Shaping a nanobody against a helix and loop of a UPF0102 protein

The surface covered by this nanobody runs along one helix of the target, through the loop that follows it, and onto a neighboring strand. It combines nonpolar side chains with charged residues and exposed backbone. The target is the UPF0102 protein SAMN02745823_00132 from Bacillota. All structures and binding outcomes described here are computed predictions, not measurements.

Target sequence: MNTKIQGRWGEALALDYLRRKKYEAVGMGYRTRYGEIDLIVKNREFIVFAEVKLRKSDKFAQAREFVDRSKQERLRKTAALWLCEHETALQPRFDVIEIYAPYGTETRLPTINHIENAF

Starting nanobody: QLQLVESGGGLVQAGGSLRLSCTASGFFIQMGWFRQGPGKEREFVASIRYVDDSTNYADSVKGRFTISRDNAKNTLYLQMNSLKSEDTAVYYCAAATSSRRLDITKKSNYQYWGKGTRVTVSS

Computed backbone of the complex, before any changes:
Amino acid sequence: MNTKIQGRWGEALALDYLRRKKYEAVGMGYRTRYGEIDLIVKNREFIVFAEVKLRKSDKFAQAREFVDRSKQERLRKTAALWLCEHETALQPRFDVIEIYAPYGTETRLPTINHIENAF
Amino acid sequence: QLQLVESGGGLVQAGGSLRLSCTASGFFIQMGWFRQGPGKEREFVASIRYVDDSTNYADSVKGRFTISRDNAKNTLYLQMNSLKSEDTAVYYCAAATSSRRLDITKKSNYQYWGKGTRVTVSS
């Protein structure tokens, strides 16, 4: 099973989780010359740029360790380009959604650690 | 909560220098400085764009003022050199979270504002 299938499965899980928390999907896989944002979602207050990470380990990392400073800057620039192209009154926020899935796509009860304002 | 907090204002003699700081608690794609002198409307001073660090300056401050930012501290700066009495004003940090249609010199295009920091230049 290749990593593209696991990545799409993880993004679908994250989006389902976010919808249950009353977020609306805005975009997926937004790519620029600076990088790619996995998910863009919104609620009544925030426009959220979310990074999705699949983990087979039961140990969740801190957001800073999960996304290094260089990648954080690329994601910020990617989000800034999106915000230049799309008018919104919502407050930007960067989240990390960590999914514990020890058996990959065959994991029956994956768990989610949602880190709001991760960076 | 999106907040902008200015600091660094004060009393300075003409010809002197000050550095203003603005600490932000949110992500902004456009930031700038405006100022309001006694009996005057708030006017554009300088701006910086997040994506490419492009800057713009009011003609009255070109060559004397420098805007910059420190992304690690989420802080905007205004270095003010060769200060003149006409620079006396309350200086406001301003920011925007989105826009495709920015005229960066218009205060109406900035949604977030600090409380201001006073700069007084004595002759």

Numbering is sequential along each chain and follows no antibody scheme. Each trial mutates the current lead, initially the starting nanobody, and is judged against it.

Trial 1 makes F27->V/R100->M/R101->Y. Binder F27 lies against target R76, A80, L83, P92 and F94, while R100 touches target E85 and R101 forms a salt bridge with E87. The calculation strongly disfavors the variant. V27 reaches the same patch, but the salt bridge disappears, as does a hydrogen bond from binder S98 to the target T88 backbone. A smaller side chain in the patch and weaker polar pairing may both contribute.

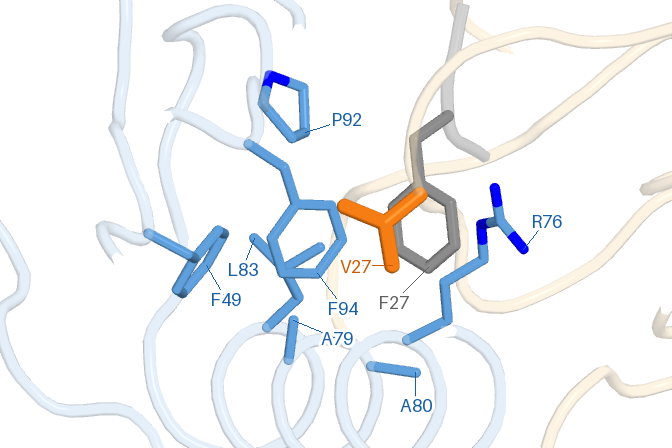
F27->V beside target R76, A80, L83, P92 and F94, with the old side chain gray, the new one orange and target residues blue. These views use one predicted model apiece and draw its polar contacts as dashes; the text counts only contacts that most of the models share.

Trial 2 introduces I29->L/R49->Q/S99->D. Binder I29 rests on target A80, L83 and C84, R49 grazes C84, and S99 shares a backbone hydrogen bond with L83. This combination is heavily disfavored. L29 keeps the same partners, but the bonds to the target L83 and T88 backbones are lost. The new aspartate may be poorly suited to a position near target E85 and E87.

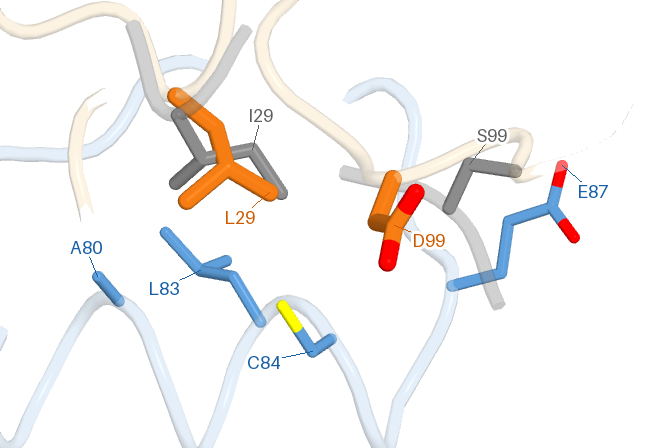
I29->L and S99->D with target A80, L83, C84 and E87.

Trial 3, R49->F/S99->F/R100->T, replaces residues that meet target C84, L83 and E85, respectively. The calculation has no real preference, and the current lead stays. F49 contacts target C84, F99 preserves the backbone bond, and T100 lies along target C84 through E87, hydrogen bonding to the latter. Additional contacts evidently need not improve predicted binding.

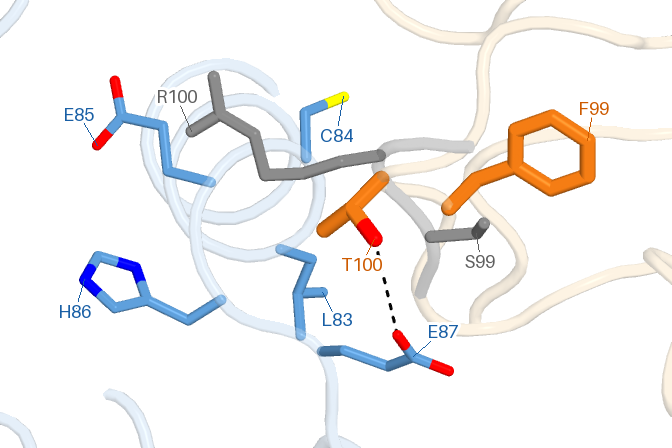
R100->T and S99->F beside the target segment from L83 to E87.

Trial 4 tests T97->V/R101->G/D103->P. Binder T97 touches target P92, R101 pairs with target E87, and D103 has no lasting partner. The variant is favored by the calculation and becomes the current lead. V97 stays on P92, and neither G101 nor P103 holds a target contact. Binder S98 and S99 gain contacts with target E87 and C84, respectively, while R100 leaves E85. Valine may suit the nonpolar proline ring better, and glycine and proline may reshape the binder loop, but their effects cannot be separated.

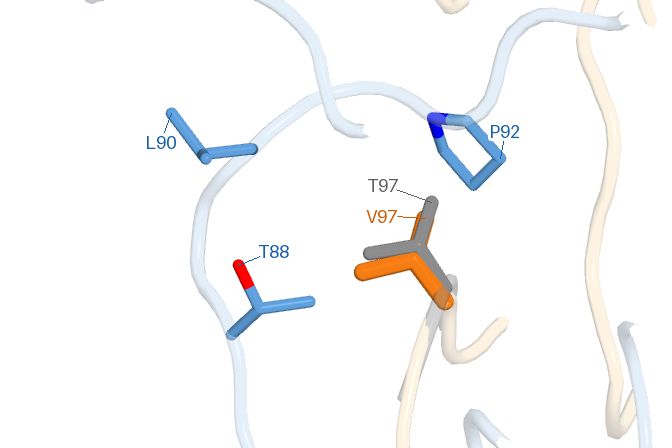
T97->V with target T88, L90 and P92.

Trial 5 applies I29->V/Y50->I/V97->M. Binder I29 sits on the helix and V97 on target P92, while Y50 hydrogen bonds to target E73 and leans on R76 and K77. The calculation disfavors this by a wide margin. V29 and M97 retain those positions' partners, but I50 reaches only target A80, and binder S98 loses its hold on the target. Other binder residues engage E73, apparently without making up for these losses.

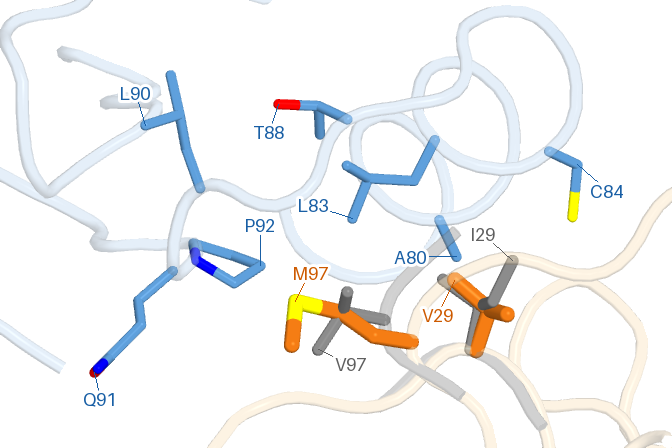
V97->M and I29->V near target A80, L83, C84 and P92.

In trial 6, F27->Y/I29->R/Y50->T changes the side chains that cover the target helix from E73 to C84. The result is sharply disfavored. No reliable binding arrangement emerges, so contacts cannot explain it, although putting a charged arginine on a nonpolar surface is plausibly costly.

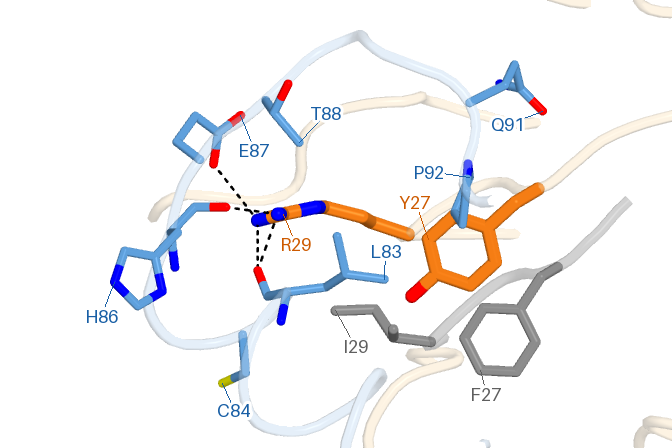
F27->Y and I29->R with target L83, C84, E87 and P92.

Trial 7 makes F27->Q/I29->Y/S99->R, replacing residues that all meet target L83, the first two by packing and the third through its backbone. The calculation strongly favors the current lead over this variant. Q27 hydrogen bonds to the target R76 backbone and R99 keeps the serine's contacts, but neither Q27 nor Y29 covers target A80 or L83. A polar bond seems a poor exchange for that nonpolar cover.

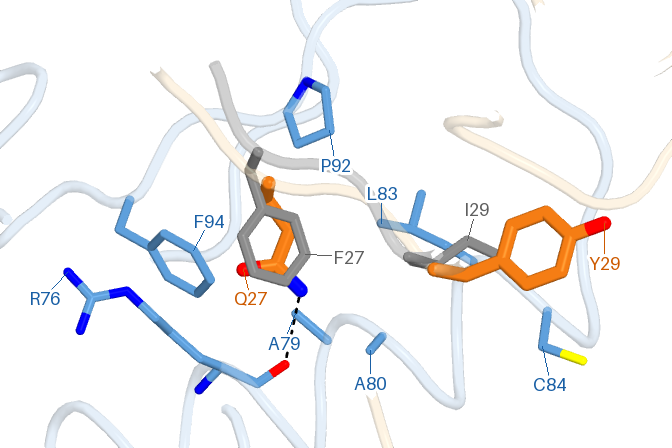
F27->Q and I29->Y among target R76, A80, L83, C84 and F94.

Trial 8 examines F27->M/V97->F/Y112->M. Binder F27 spans helix and strand, V97 meets target P92, and Y112 brushes target A89. These mutations are strongly disfavored. M27 retains the phenylalanine's partners and F97 adds target Q91, but target E87 loses its contact with binder S98 and a salt bridge that R100 makes in the current lead. A flexible methionine may also fill the patch less well than a flat ring.

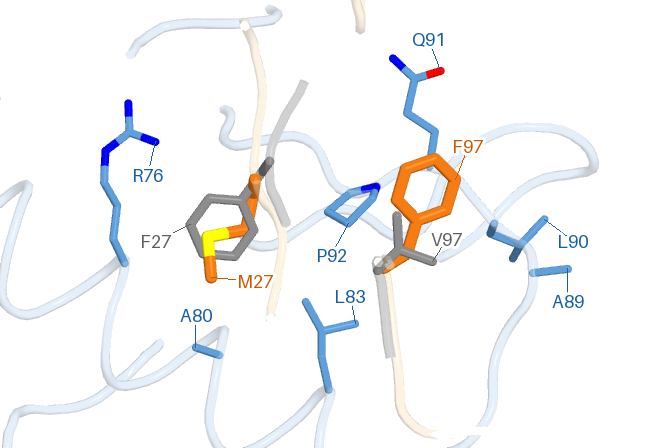
F27->M and V97->F with target R76, A80, L83, Q91 and P92.

Trial 9 combines R49->G/Y50->V/S99->R. Binder R49 skims target L81 and C84, Y50 engages E73, R76 and K77, and S99 bonds to L83. The calculation comes out heavily against the change. R99 keeps the backbone bond, but G49 and V50 make no stable contact with the target. Losing the tyrosine's reach is a likely cause, as in trial 5.

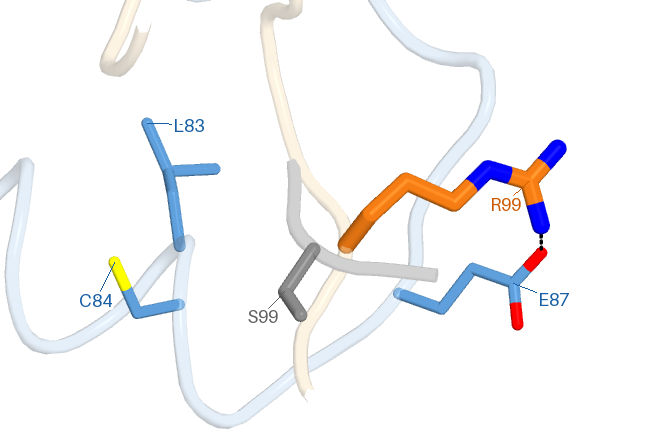
S99->R beside target L83, C84 and E87.

Trial 10 brings F27->W/V97->I/S99->V to residues that together cover the patch around target L83 and P92. The variant is disfavored by a large margin. W27 adds target A79 and I97 remains on P92, yet V99 lacks the backbone bond, and binder I29 and S98 both lose contacts. The bulkier side chains may push their neighbors away from the surface.

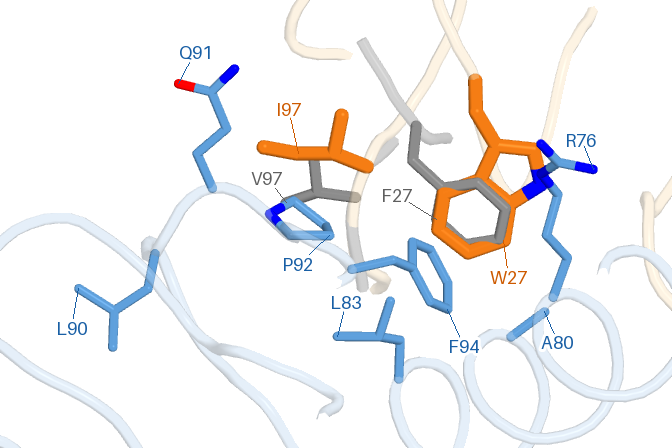
F27->W and V97->I with target R76, A80, L83, P92 and F94.

Trial 11 is F27->L/D52->S/S99->G. Binder F27 occupies its patch, D52 lightly touches target Y34, and S99 meets target L83 and C84. The calculation disfavors the variant, though less severely than the other replacements of F27 so far. L27 contacts only target A80 and F94, G99 retains the backbone bond, and binder R100 loses its salt bridge. Leucine probably offers suitable chemistry but incomplete coverage.

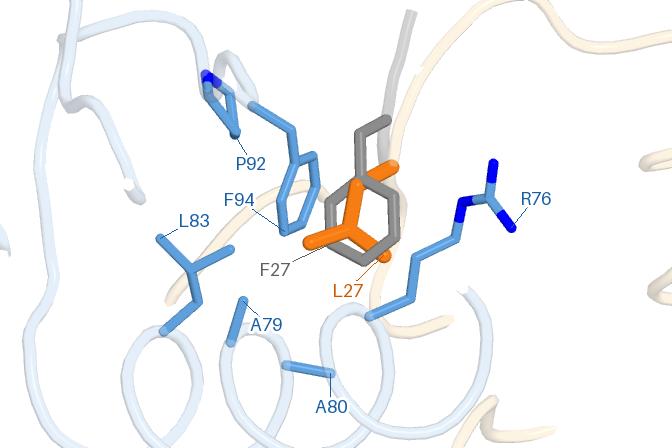
F27->L among target R76, A79, A80, L83, P92 and F94.

Trial 12 makes F28->Y/S98->N/S99->N. Binder F28 has no persistent target contact, S98 touches target L83 and E87 and bonds to the T88 backbone, and S99 meets L83 and C84. The calculation favors this variant, which becomes the current lead. N98 hydrogen bonds to the backbone of target A89 and L90, while N99 bonds to the C84 backbone and pairs its own backbone with that of T88. Y28 remains unengaged. Elsewhere, binder V51 gains backbone hydrogen bonds to target Y34 and K77, and the R100 salt bridge is lost. Asparagine amides can both donate and accept hydrogen bonds, which likely suits the exposed backbone, although neither substitution is tested alone.

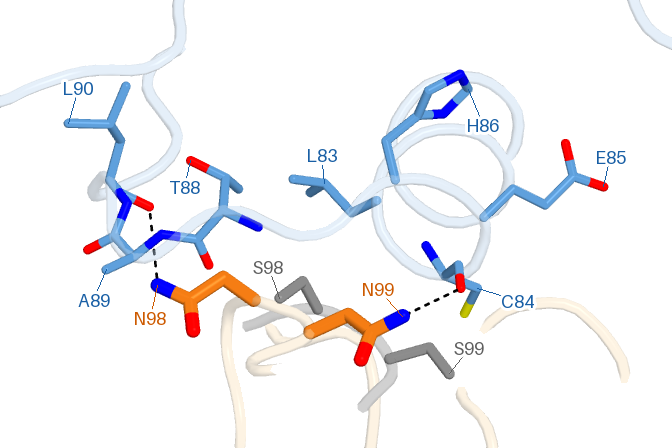
S98->N and S99->N along target L83, C84, T88, A89 and L90.

Trial 13 introduces I29->P/V51->E/R100->T. Binder I29 lies on the helix, V51 meets target Y34 and K77, and R100 now touches target A89. The set is strongly disfavored. The nanobody shifts, P29 misses target C84, and E51 touches target K77 and A80 without the former backbone bonds. Binder F27 also leaves target L83. Proline's constrained backbone or the added charge could be responsible.

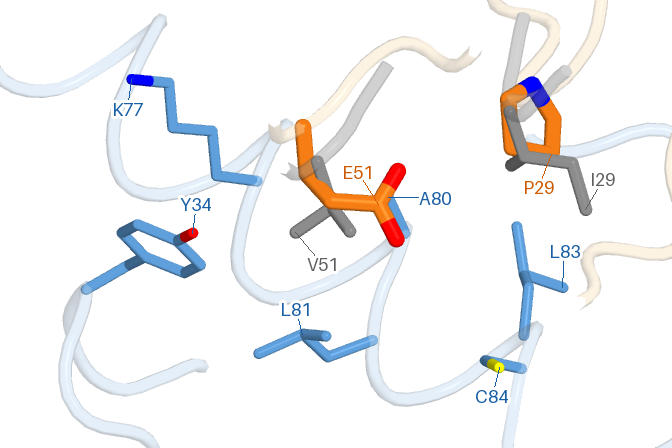
V51->E and I29->P with target Y34, K77, A80, L83 and C84.

Trial 14 tests F27->E/R49->W/V97->Y. Binder F27 and V97 share target P92, while R49 lies at the margin by target L81 and C84. The calculation greatly favors the current lead and cannot place the variant with confidence. There are no dependable contacts to interpret, but a carboxylate is expected to suit the largely nonpolar patch poorly.

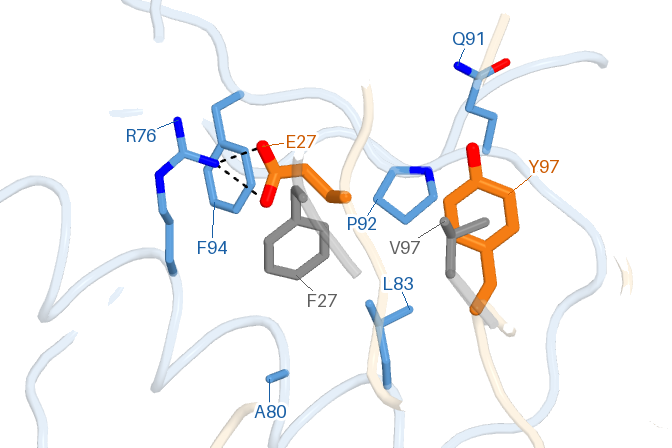
F27->E and V97->Y with target R76, A80, L83, P92 and F94.

Trial 15 applies R49->W/D52->M/N99->L. Binder R49 and D52 only graze the target, whereas N99 bonds to the backbone of target C84 and T88. This variant is heavily disfavored, and its position on the target is uncertain. Loss of the amide or the bulk of tryptophan might matter, but no contacts establish either explanation.

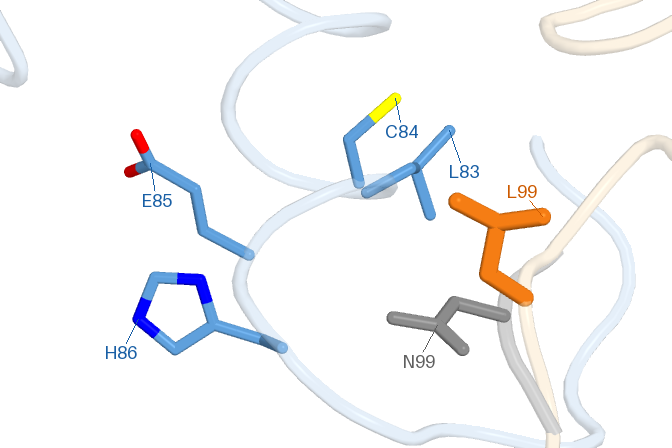
N99->L, overlaid on the earlier design's pose, beside target L83, C84, E85 and H86.

The best design is that of trial 12, carrying F28->Y/T97->V/S98->N/S99->N/R101->G/D103->P. The calculation strongly favors it over the starting nanobody and predicts its interface with confidence.

Final nanobody: QLQLVESGGGLVQAGGSLRLSCTASGFYIQMGWFRQGPGKEREFVASIRYVDDSTNYADSVKGRFTISRDNAKNTLYLQMNSLKSEDTAVYYCAAAVNNRGLPITKKSNYQYWGKGTRVTVSS

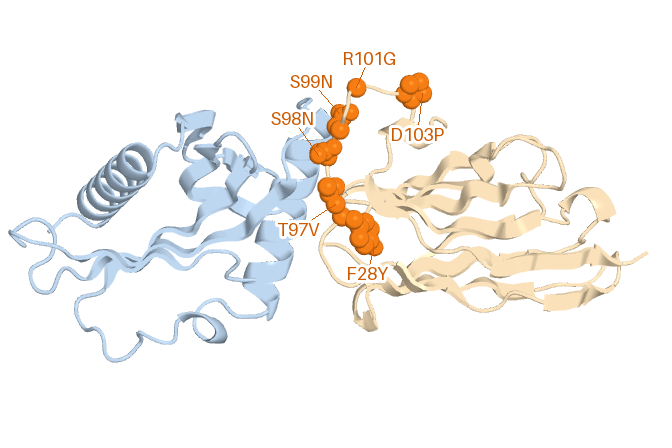
The final complex, with the target pale blue, the binder pale orange and side chains that differ from the start as orange spheres.

Because every trial combines mutations, the preferences of this target are inferences. The predictions favor a nonpolar center, with binder F27 spanning target A80, L83, P92 and F94, I29 beside it on the helix, and a compact V97 on P92. On one side they favor binder Y50, whose ring lies on target R76 and K77 as it bonds to E73, with V51 next to it. On the other they favor small polar amides, binder N98 and N99, that engage the target backbone between C84 and L90. Binder N71 and Y112 add hydrogen bonds to target E73 and Q91, while a salt bridge to target E87 appears dispensable. The changes to avoid, according to the predictions, are replacing binder F27 or I29 even with similar residues, shortening Y50, enlarging V97, and giving up hydrogen bonds to the backbone of the target loop.